Nanobody variants against ribosomal protein eL13

The target is large ribosomal subunit protein eL13 from the TACK group of archaea.

Target sequence: MEPPKAIVKKPRLVKLGPVDPGVRRGRGFSLGELAEAGLDAKKARKLGLHVDTRRRTVHPWNVEALKKYIERLREAGVEV

Starting nanobody, numbered sequentially along its chain: EVQLVESGGGVVQPGGSLRLSCAASGFTISEHNMYWYRQAAGIERELIASIIPVGHPLYVDSVKGRFTISRDNSENTMYLQMNSLRAEDTGLYYCAKDRGDIKEPHPSYSQDDYVWGQGTLVTVSS

Computed backbone of the complex, before any changes:
């Protein structure tokens, strides 16, 4: 299992109007997302997670992915 | 300059073993996620194994139990030990490095922007 990659919303384009732009892989998890999973940035990087200190959003799908990853690492004996 | 150079590929019979090497320069291998991918003819590259900075290996199901990823931080080199090889393991094997956190402001940068080696060919045939 590879480390999860952060999923973020694409920028809304003015010429597309109200159309939902969908999602993409982002630069990394926000500090808020990491904190909800019990991680700081330094620990997250050691576990192979990318951190984006400029993003302030907390997406539930990212928090869930982090928690699942942490659970699998603990089951494998990795200190989290 | 960041470089990755794979070696150790060759021709082997089914059930045989090979050990691939990925010599890294221009960065410290233990500070990044490192990956092995493979590519069969006409197919997109597929991830097969990775090793994260803390040293824990991760595998896809198709190679788990047969392949072992490791690294030697003093030689700045990653390895892939491949045992019980099958014809379906034939392909070009690439090592890859992710870019890690990006401090520079580049709006299009993503977690998928990897540095790749040139590949080493593994052929499993009778």
């Amino acid at each position: 299992m590879e480390p999860p990659k952060a999923i973020v919303k694409k920028p809304r384009l003015v010429k597309l109007g109200p159309v939902d732009p969908g999602v993409r892989r982002g630069r990394g998890f926000s500090l808020g997302e990491l904190a909800e999973a019990g991680l700081d940035a330094k620990k997250a990087r050691k576990l192979g997670l990318h951190v984006d200190t400029r993003r302030r959003t907390v997406h539930p799908w990212n928090v869930e992915a982090l928690k699942k990853y942490i659970e699998r690492l603990r089951e494998a004996g990795v200190e989290v | 300059e960041v470089q990755l150079v794979e070696s150790g590929g060759g021709v082997v019979q089914p059930g045989g073993s090979l050990r691939l090497s990925c010599a890294a320069s221009g960065f410290t291998i233990s500070e990044h996620n490192m990956y092995w991918y493979r590519q069969a003819a006409g197919i997109e590259r597929e991830l097969i194994a990775s090793i994260i900075p803390v040293g824990h290996p991760l595998y896809v199901d198709s190679v788990k139990g047969r392949f072992t990823i490791s690294r030697d931080n003093s030689e700045n080199t990653m390895y892939l030990q491949m045992n019980s090889l099958r014809a379906e393991d034939t392909g070009l094997y690439y090592c890859a490095k992710d870019r890690g956190d990006i401090k520079e402001p580049h709006p299009s940068y993503s977690q998928d922007d990897y540095v790749w080696g040139q590949g080493t060919l593994v052929t499993v045939s009778s």

Every structure and binding outcome here is computed rather than measured.

1. The first candidate changes the binder's N to M at position 33, I to P at position 52 and H to A at position 106. With these mutations in place, predicted binding falls sharply. In the starting design, our parent sequence for now, N33 (CDR1) hydrogen-bonds to the backbone of target G48, I52 (CDR2) rests against target P3, L47 and G48, and the H106 backbone (CDR3) bonds to target R27. The candidate cannot be placed reliably on the target, and no single mutation can be blamed.

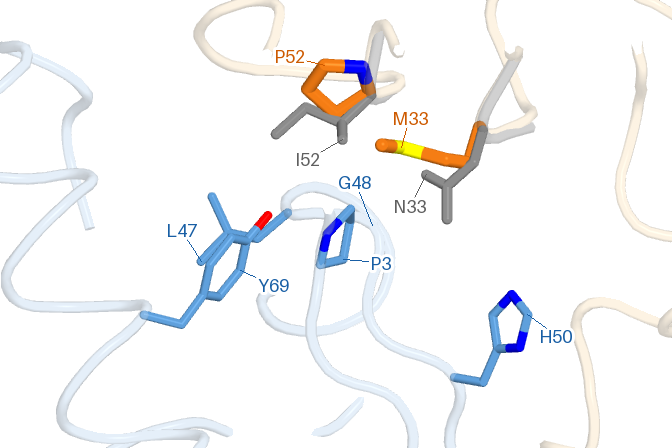
I to P at position 52 and N to M at position 33, overlaid on the parent pose near target P3, L47 and G48, with old side chains gray, new ones orange and target residues blue. Dashes in these pictures mark polar contacts in a single prediction; only those that persist from model to model count as bonds in the text.

2. With V to M at position 54, the binder is predicted to hold the target much as before. This CDR2 residue makes a backbone-to-backbone hydrogen bond with target K46, which methionine preserves. The longer side chain also touches target K46, L47 and V78, without evident benefit. The parent sequence stays.

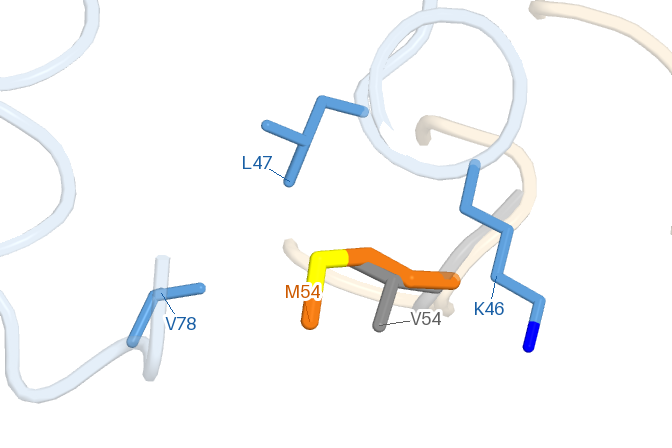
V to M at position 54, beside target K46, L47 and V78.

3. Once L becomes F at position 58, binding is expected to increase greatly relative to the parent sequence. Leucine at this CDR2 site reaches only target M1, whereas phenylalanine lies against M1, E2 and P3. The broad, flat ring probably covers the target's N-terminal stretch more completely. This candidate becomes the parent sequence.

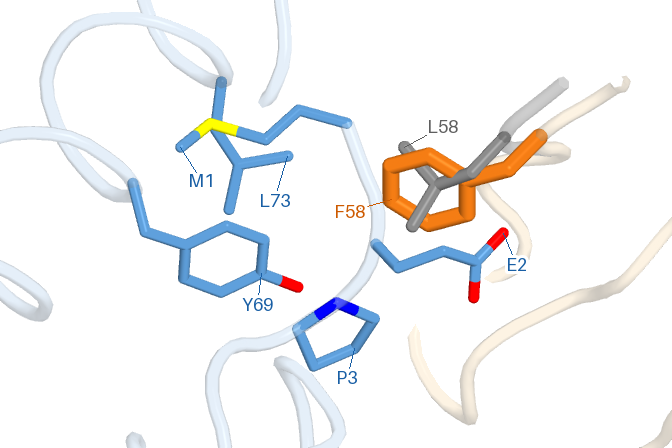
L to F at position 58, with target M1, E2, P3, Y69 and L73.

4. Versus the parent sequence, the candidate with D to E at position 98 is predicted to be about as good a binder. Both acids at this CDR3 site hydrogen-bond to target H50, and glutamate adds a salt bridge to target K5. The binder shifts, however, and its D101 loses a salt bridge to target R45 and a hydrogen bond to the backbone of target V51. Gain and loss may cancel, and the mutation is not kept.

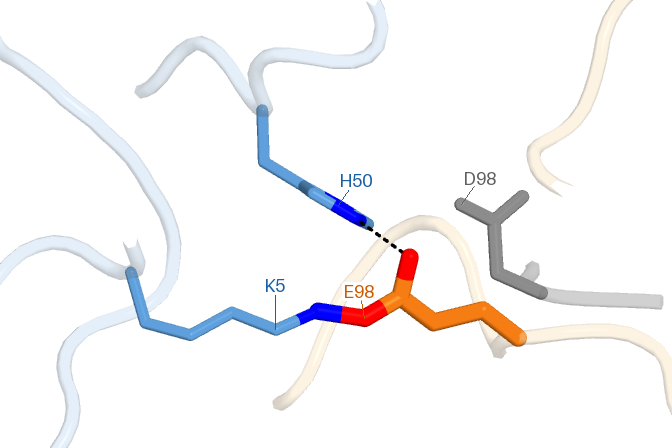
D to E at position 98, with target K5 and H50.

5. With N to Y at position 33, modelled binding falls steeply. The binder's small asparagine sits against target G48 and bonds to its backbone. Tyrosine yields no dependable model of the complex, but a plausible inference is that its ring cannot fit so close to the target's main chain. N33 stays.

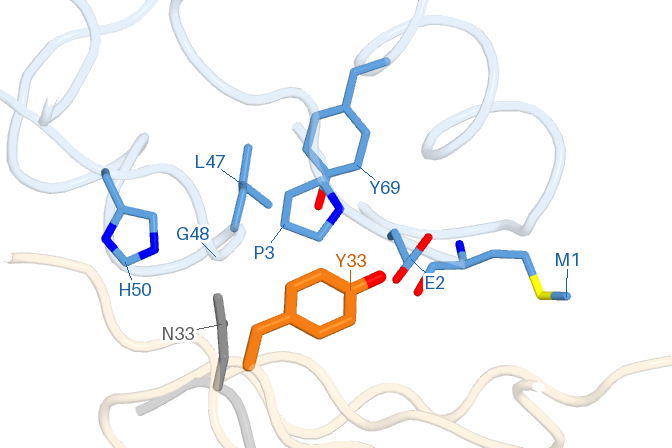
N to Y at position 33, near target P3, L47, G48 and H50.

6. With H to K at position 56, the binder is expected to bind far less avidly. Histidine in CDR2 leans on target V78, while the lysine candidate's placement is uncertain. A flexible, charged side chain is probably a poor substitute for a compact ring beside this nonpolar residue. H56 is retained.

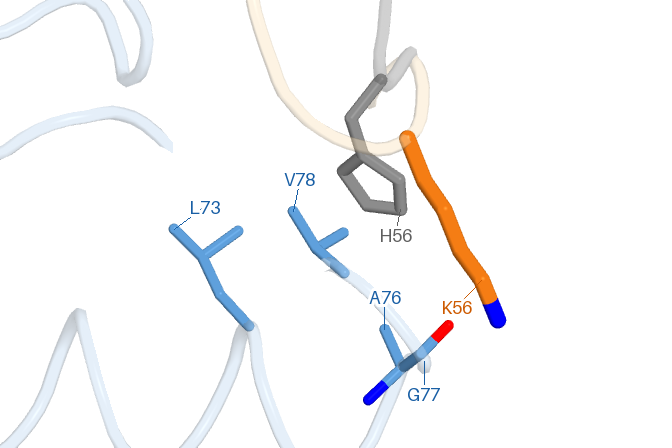
H to K at position 56, overlaid on the parent pose near target L73, A76 and V78.

7. Once D becomes L at position 98, binding is expected to decrease greatly. Leucine cannot hydrogen-bond to target H50 and only grazes it. The binder shifts, gaining contacts with target L73, R27 and K5, while its D101 lets go of target R45 and the V51 backbone. Candidate 4 tolerates those same D101 losses, which suggests that the missing acidic group at position 98 makes the difference. The parent sequence stands.

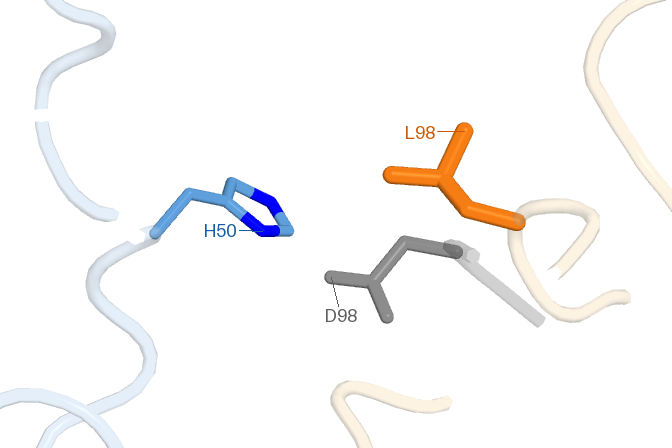
D to L at position 98, beside target H50.

8. Versus the parent sequence, the candidate with Y to R at position 35 is predicted to be the stronger binder. The binder's tyrosine scarcely reaches target E2, whereas arginine forms a salt bridge with it. Pairing these charges apparently outweighs the loss of packing between binder D101 and target V51. R35 joins F58 in the parent sequence.

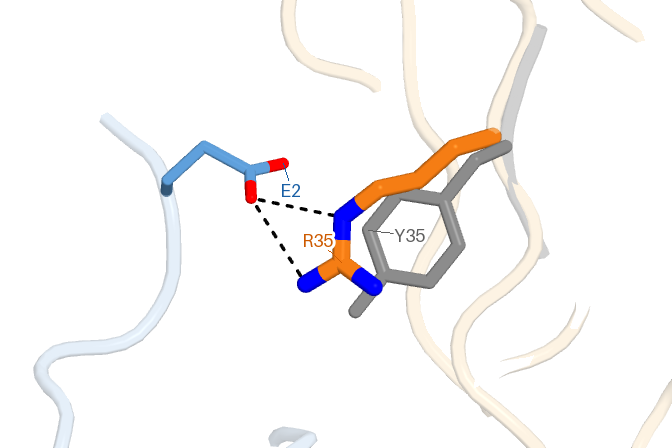
Y to R at position 35, beside target E2.

9. With N to M at position 33, R to Y at position 35 and Q to E at position 111 in place, predicted binding falls sharply. Binder M33 touches target P3 instead of bonding to G48, and Y35 gives up the salt bridge to target E2. Binder E111 still meets target R27 but lacks glutamine's packing against target K5, G26 and H50 and its hydrogen bonds to the A6 and G26 backbones. Binder Y114 also loses its bond to target K5. The cost may well be shared, and none of the mutations is kept.

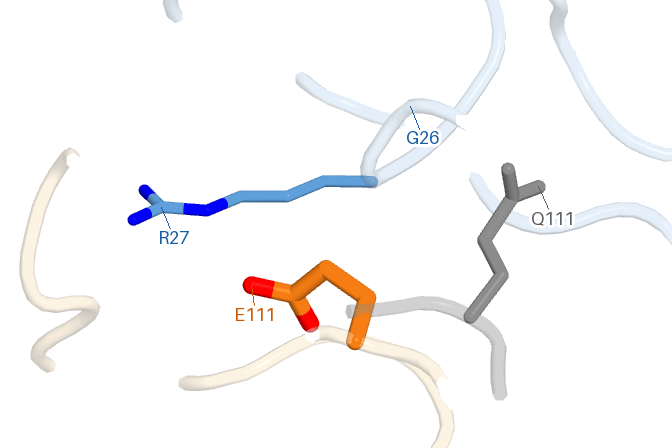
Q to E at position 111 near target G26 and R27, with the parent overlaid on the new pose.

10. With F to P at position 58, the binder is predicted to bind much less avidly. In the current parent sequence, the ring covers target M1 and E2. Proline offers less surface and constrains the backbone, either of which could explain why no convincing bound arrangement emerges. F58 stays.

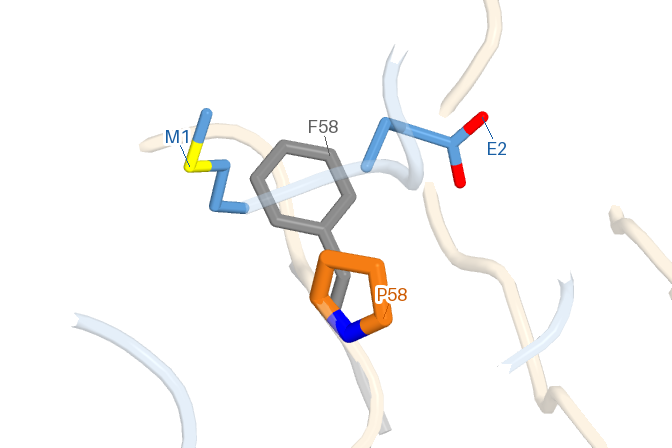
F to P at position 58, overlaid on the parent pose beside target M1 and E2.

11. Once N to D at position 33, I to V at position 52 and H to Q at position 106 are combined, binding is expected to drop far below that of the parent sequence. The original residues contact target P3, L47, G48 and R27, and their replacements cannot be located with confidence. A new charge near target G48 or a shorter hydrophobic side chain could hurt, but the effects cannot be separated. The candidate is set aside.

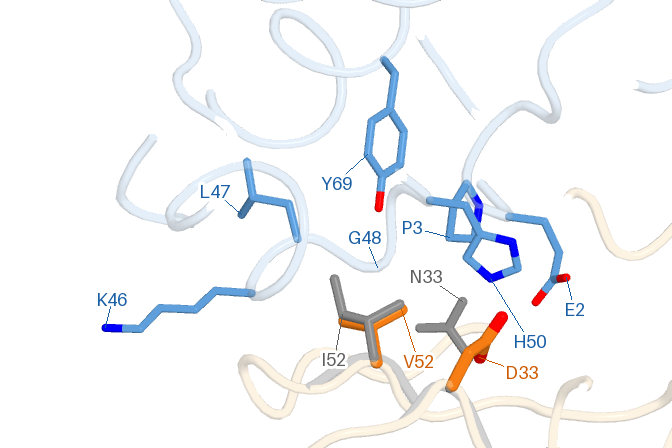
I to V at position 52 and N to D at position 33, overlaid on the parent pose near target P3, L47 and G48.

12. Versus the parent sequence, the candidate with Y to R at position 109 is predicted to be much the weaker binder. This CDR3 tyrosine lies against target R27. Arginine would put one positive charge beside another, though without a reliable model that repulsion remains an inference. Y109 is retained.

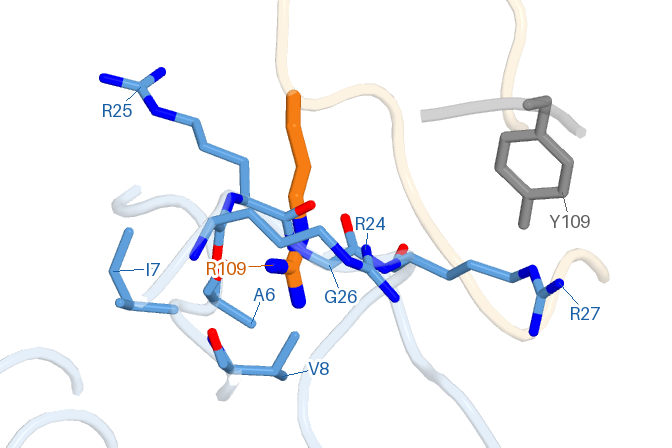
Y to R at position 109, overlaid on the parent pose near target R24, R25 and R27.

13. With H to W at position 56, computed binding falls steeply. Histidine's contact with target V78 gives way to an ill-defined complex, perhaps because tryptophan is too large. Taken with candidate 6, this suggests that the site prefers a compact ring. The parent sequence is unchanged.

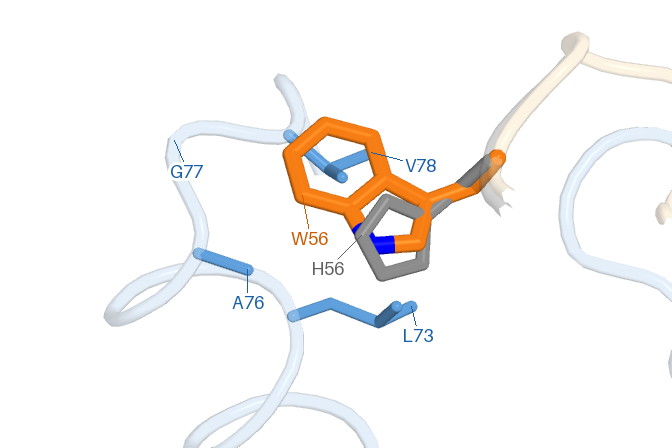
H to W at position 56, overlaid on the parent pose near target L73, A76 and V78.

14. With P to D at position 53, I to V at position 102 and D to P at position 112, the binder is expected to bind far less avidly. In the parent sequence, P53 rests on target K46, I102 has no steady contact, and D112 forms salt bridges with target K5 and R25. Proline cannot make those bridges, but the candidate's geometry is uncertain and any of the mutations may contribute. None is carried forward.

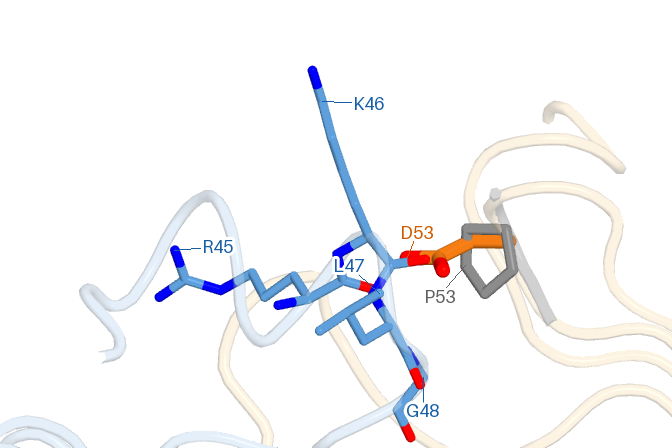
P to D at position 53, overlaid on the parent pose near target R45, K46, L47 and G48.

15. Once I becomes L at position 102, binding is expected to stay level with the parent sequence. Neither side chain at this CDR3 site touches the target consistently, so exchanging the two isomers probably changes little. I102 stays.

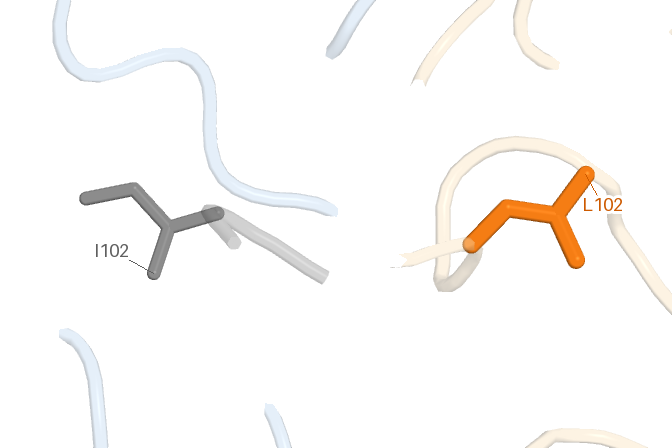
I to L at position 102, with the parent overlaid on the new pose and no target residue near enough to draw.

16. Versus the parent sequence, the candidate with V to W at position 54 is predicted to be a far weaker binder. Valine and methionine both allow the backbone bond to target K46, whereas tryptophan leaves the binder without a clear placement. Its rigid bulk may keep the two backbones apart. V54 is retained.

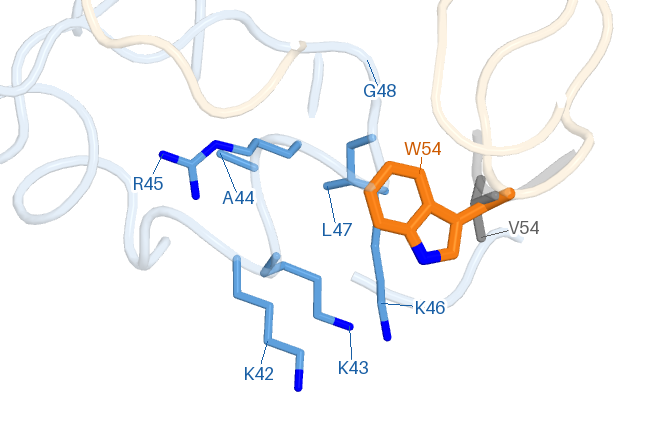
V to W at position 54, overlaid on the parent pose near target R45, K46 and L47.

17. With H to Y at position 32, R to H at position 35 and D to E at position 98 in place, predicted binding rises. Binder position 32 has no steady contact before or after, and H35 forfeits the salt bridge to target E2. Binder E98 keeps the bond to target H50 and adds a salt bridge to target K5. Elsewhere, binder F58 regains target P3, and R99 gains hydrogen bonds with target R27 and H50, while binder Y109 and Q111 lose some contacts. E98 alone makes little difference in candidate 4, so credit goes to the combination, which becomes the parent sequence.

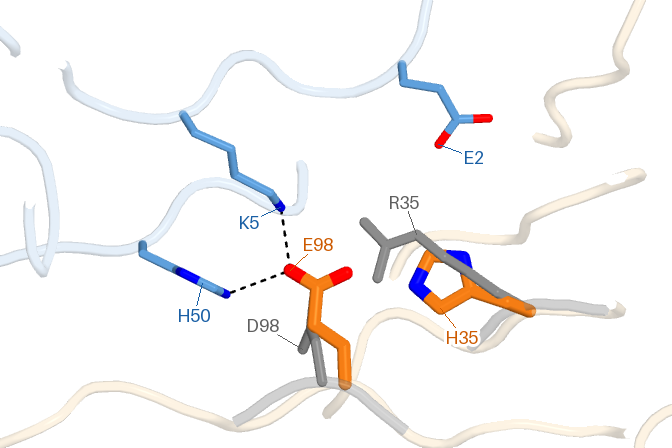
D to E at position 98 and R to H at position 35, with target E2, K5 and H50.

18. With E to T at position 104, the binder is predicted to bind much as before. The backbone of this CDR3 glutamate hydrogen-bonds to target R54, which threonine merely brushes. The contacts do not explain why losing the bond costs so little. E104 stays.

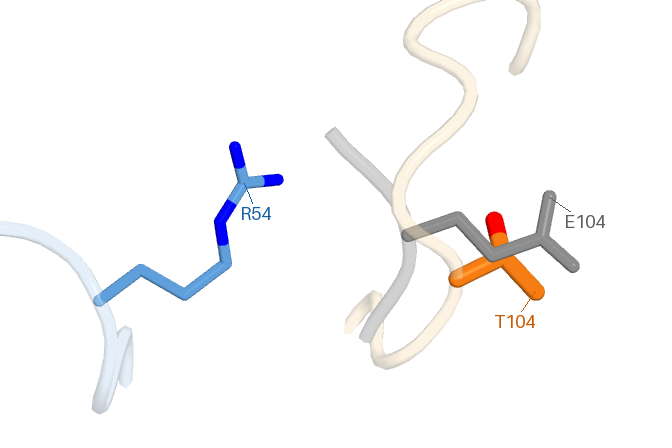
E to T at position 104, beside target R54.

The best design overall is candidate 17, predicted to bind far better than the start and with a confidently modelled interface. It differs from the start in carrying Y32, H35, F58 and E98.

Final sequence: EVQLVESGGGVVQPGGSLRLSCAASGFTISEYNMHWYRQAAGIERELIASIIPVGHPFYVDSVKGRFTISRDNSENTMYLQMNSLRAEDTGLYYCAKERGDIKEPHPSYSQDDYVWGQGTLVTVSS

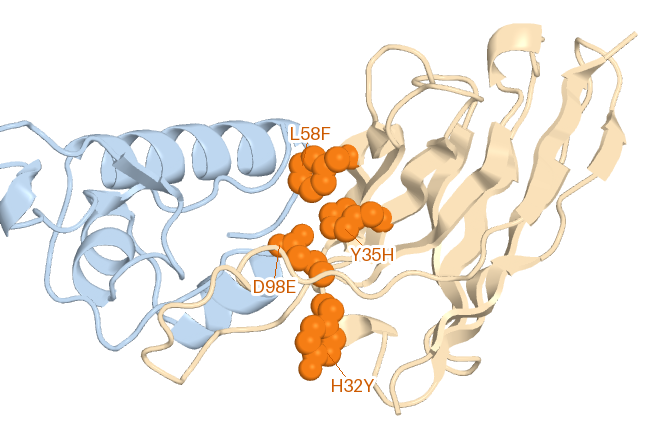
The final complex, with the target pale blue, the binder pale orange and side chains that differ from the start as orange spheres.

Against this target, the predictions favor an aromatic ring at binder position 58, where phenylalanine ultimately covers target M1, E2, P3, Y69 and L73. They also favor modest side chains in CDR1 and CDR2: N33 against target G48, H56 against target L73 and V78, and valine or methionine at position 54 beside target K46. Binder I52 and P53 add nonpolar packing, although neither is varied alone.

In CDR3, the predictions favor an acid at position 98 to bond with target H50, with glutamate also reaching target K5. Binder D101 and D112 pair with target R45 and R25, and R99 adds hydrogen bonds. Arginine at position 35 is preferred to tyrosine, though the best combination does without its salt bridge. Binder positions 102 and 104 tolerate leucine and threonine, respectively. The changes to avoid are bulky rings at positions 33, 54 and 56, lysine at 56, arginine at 109, proline at 58 and a nonpolar side chain at 98.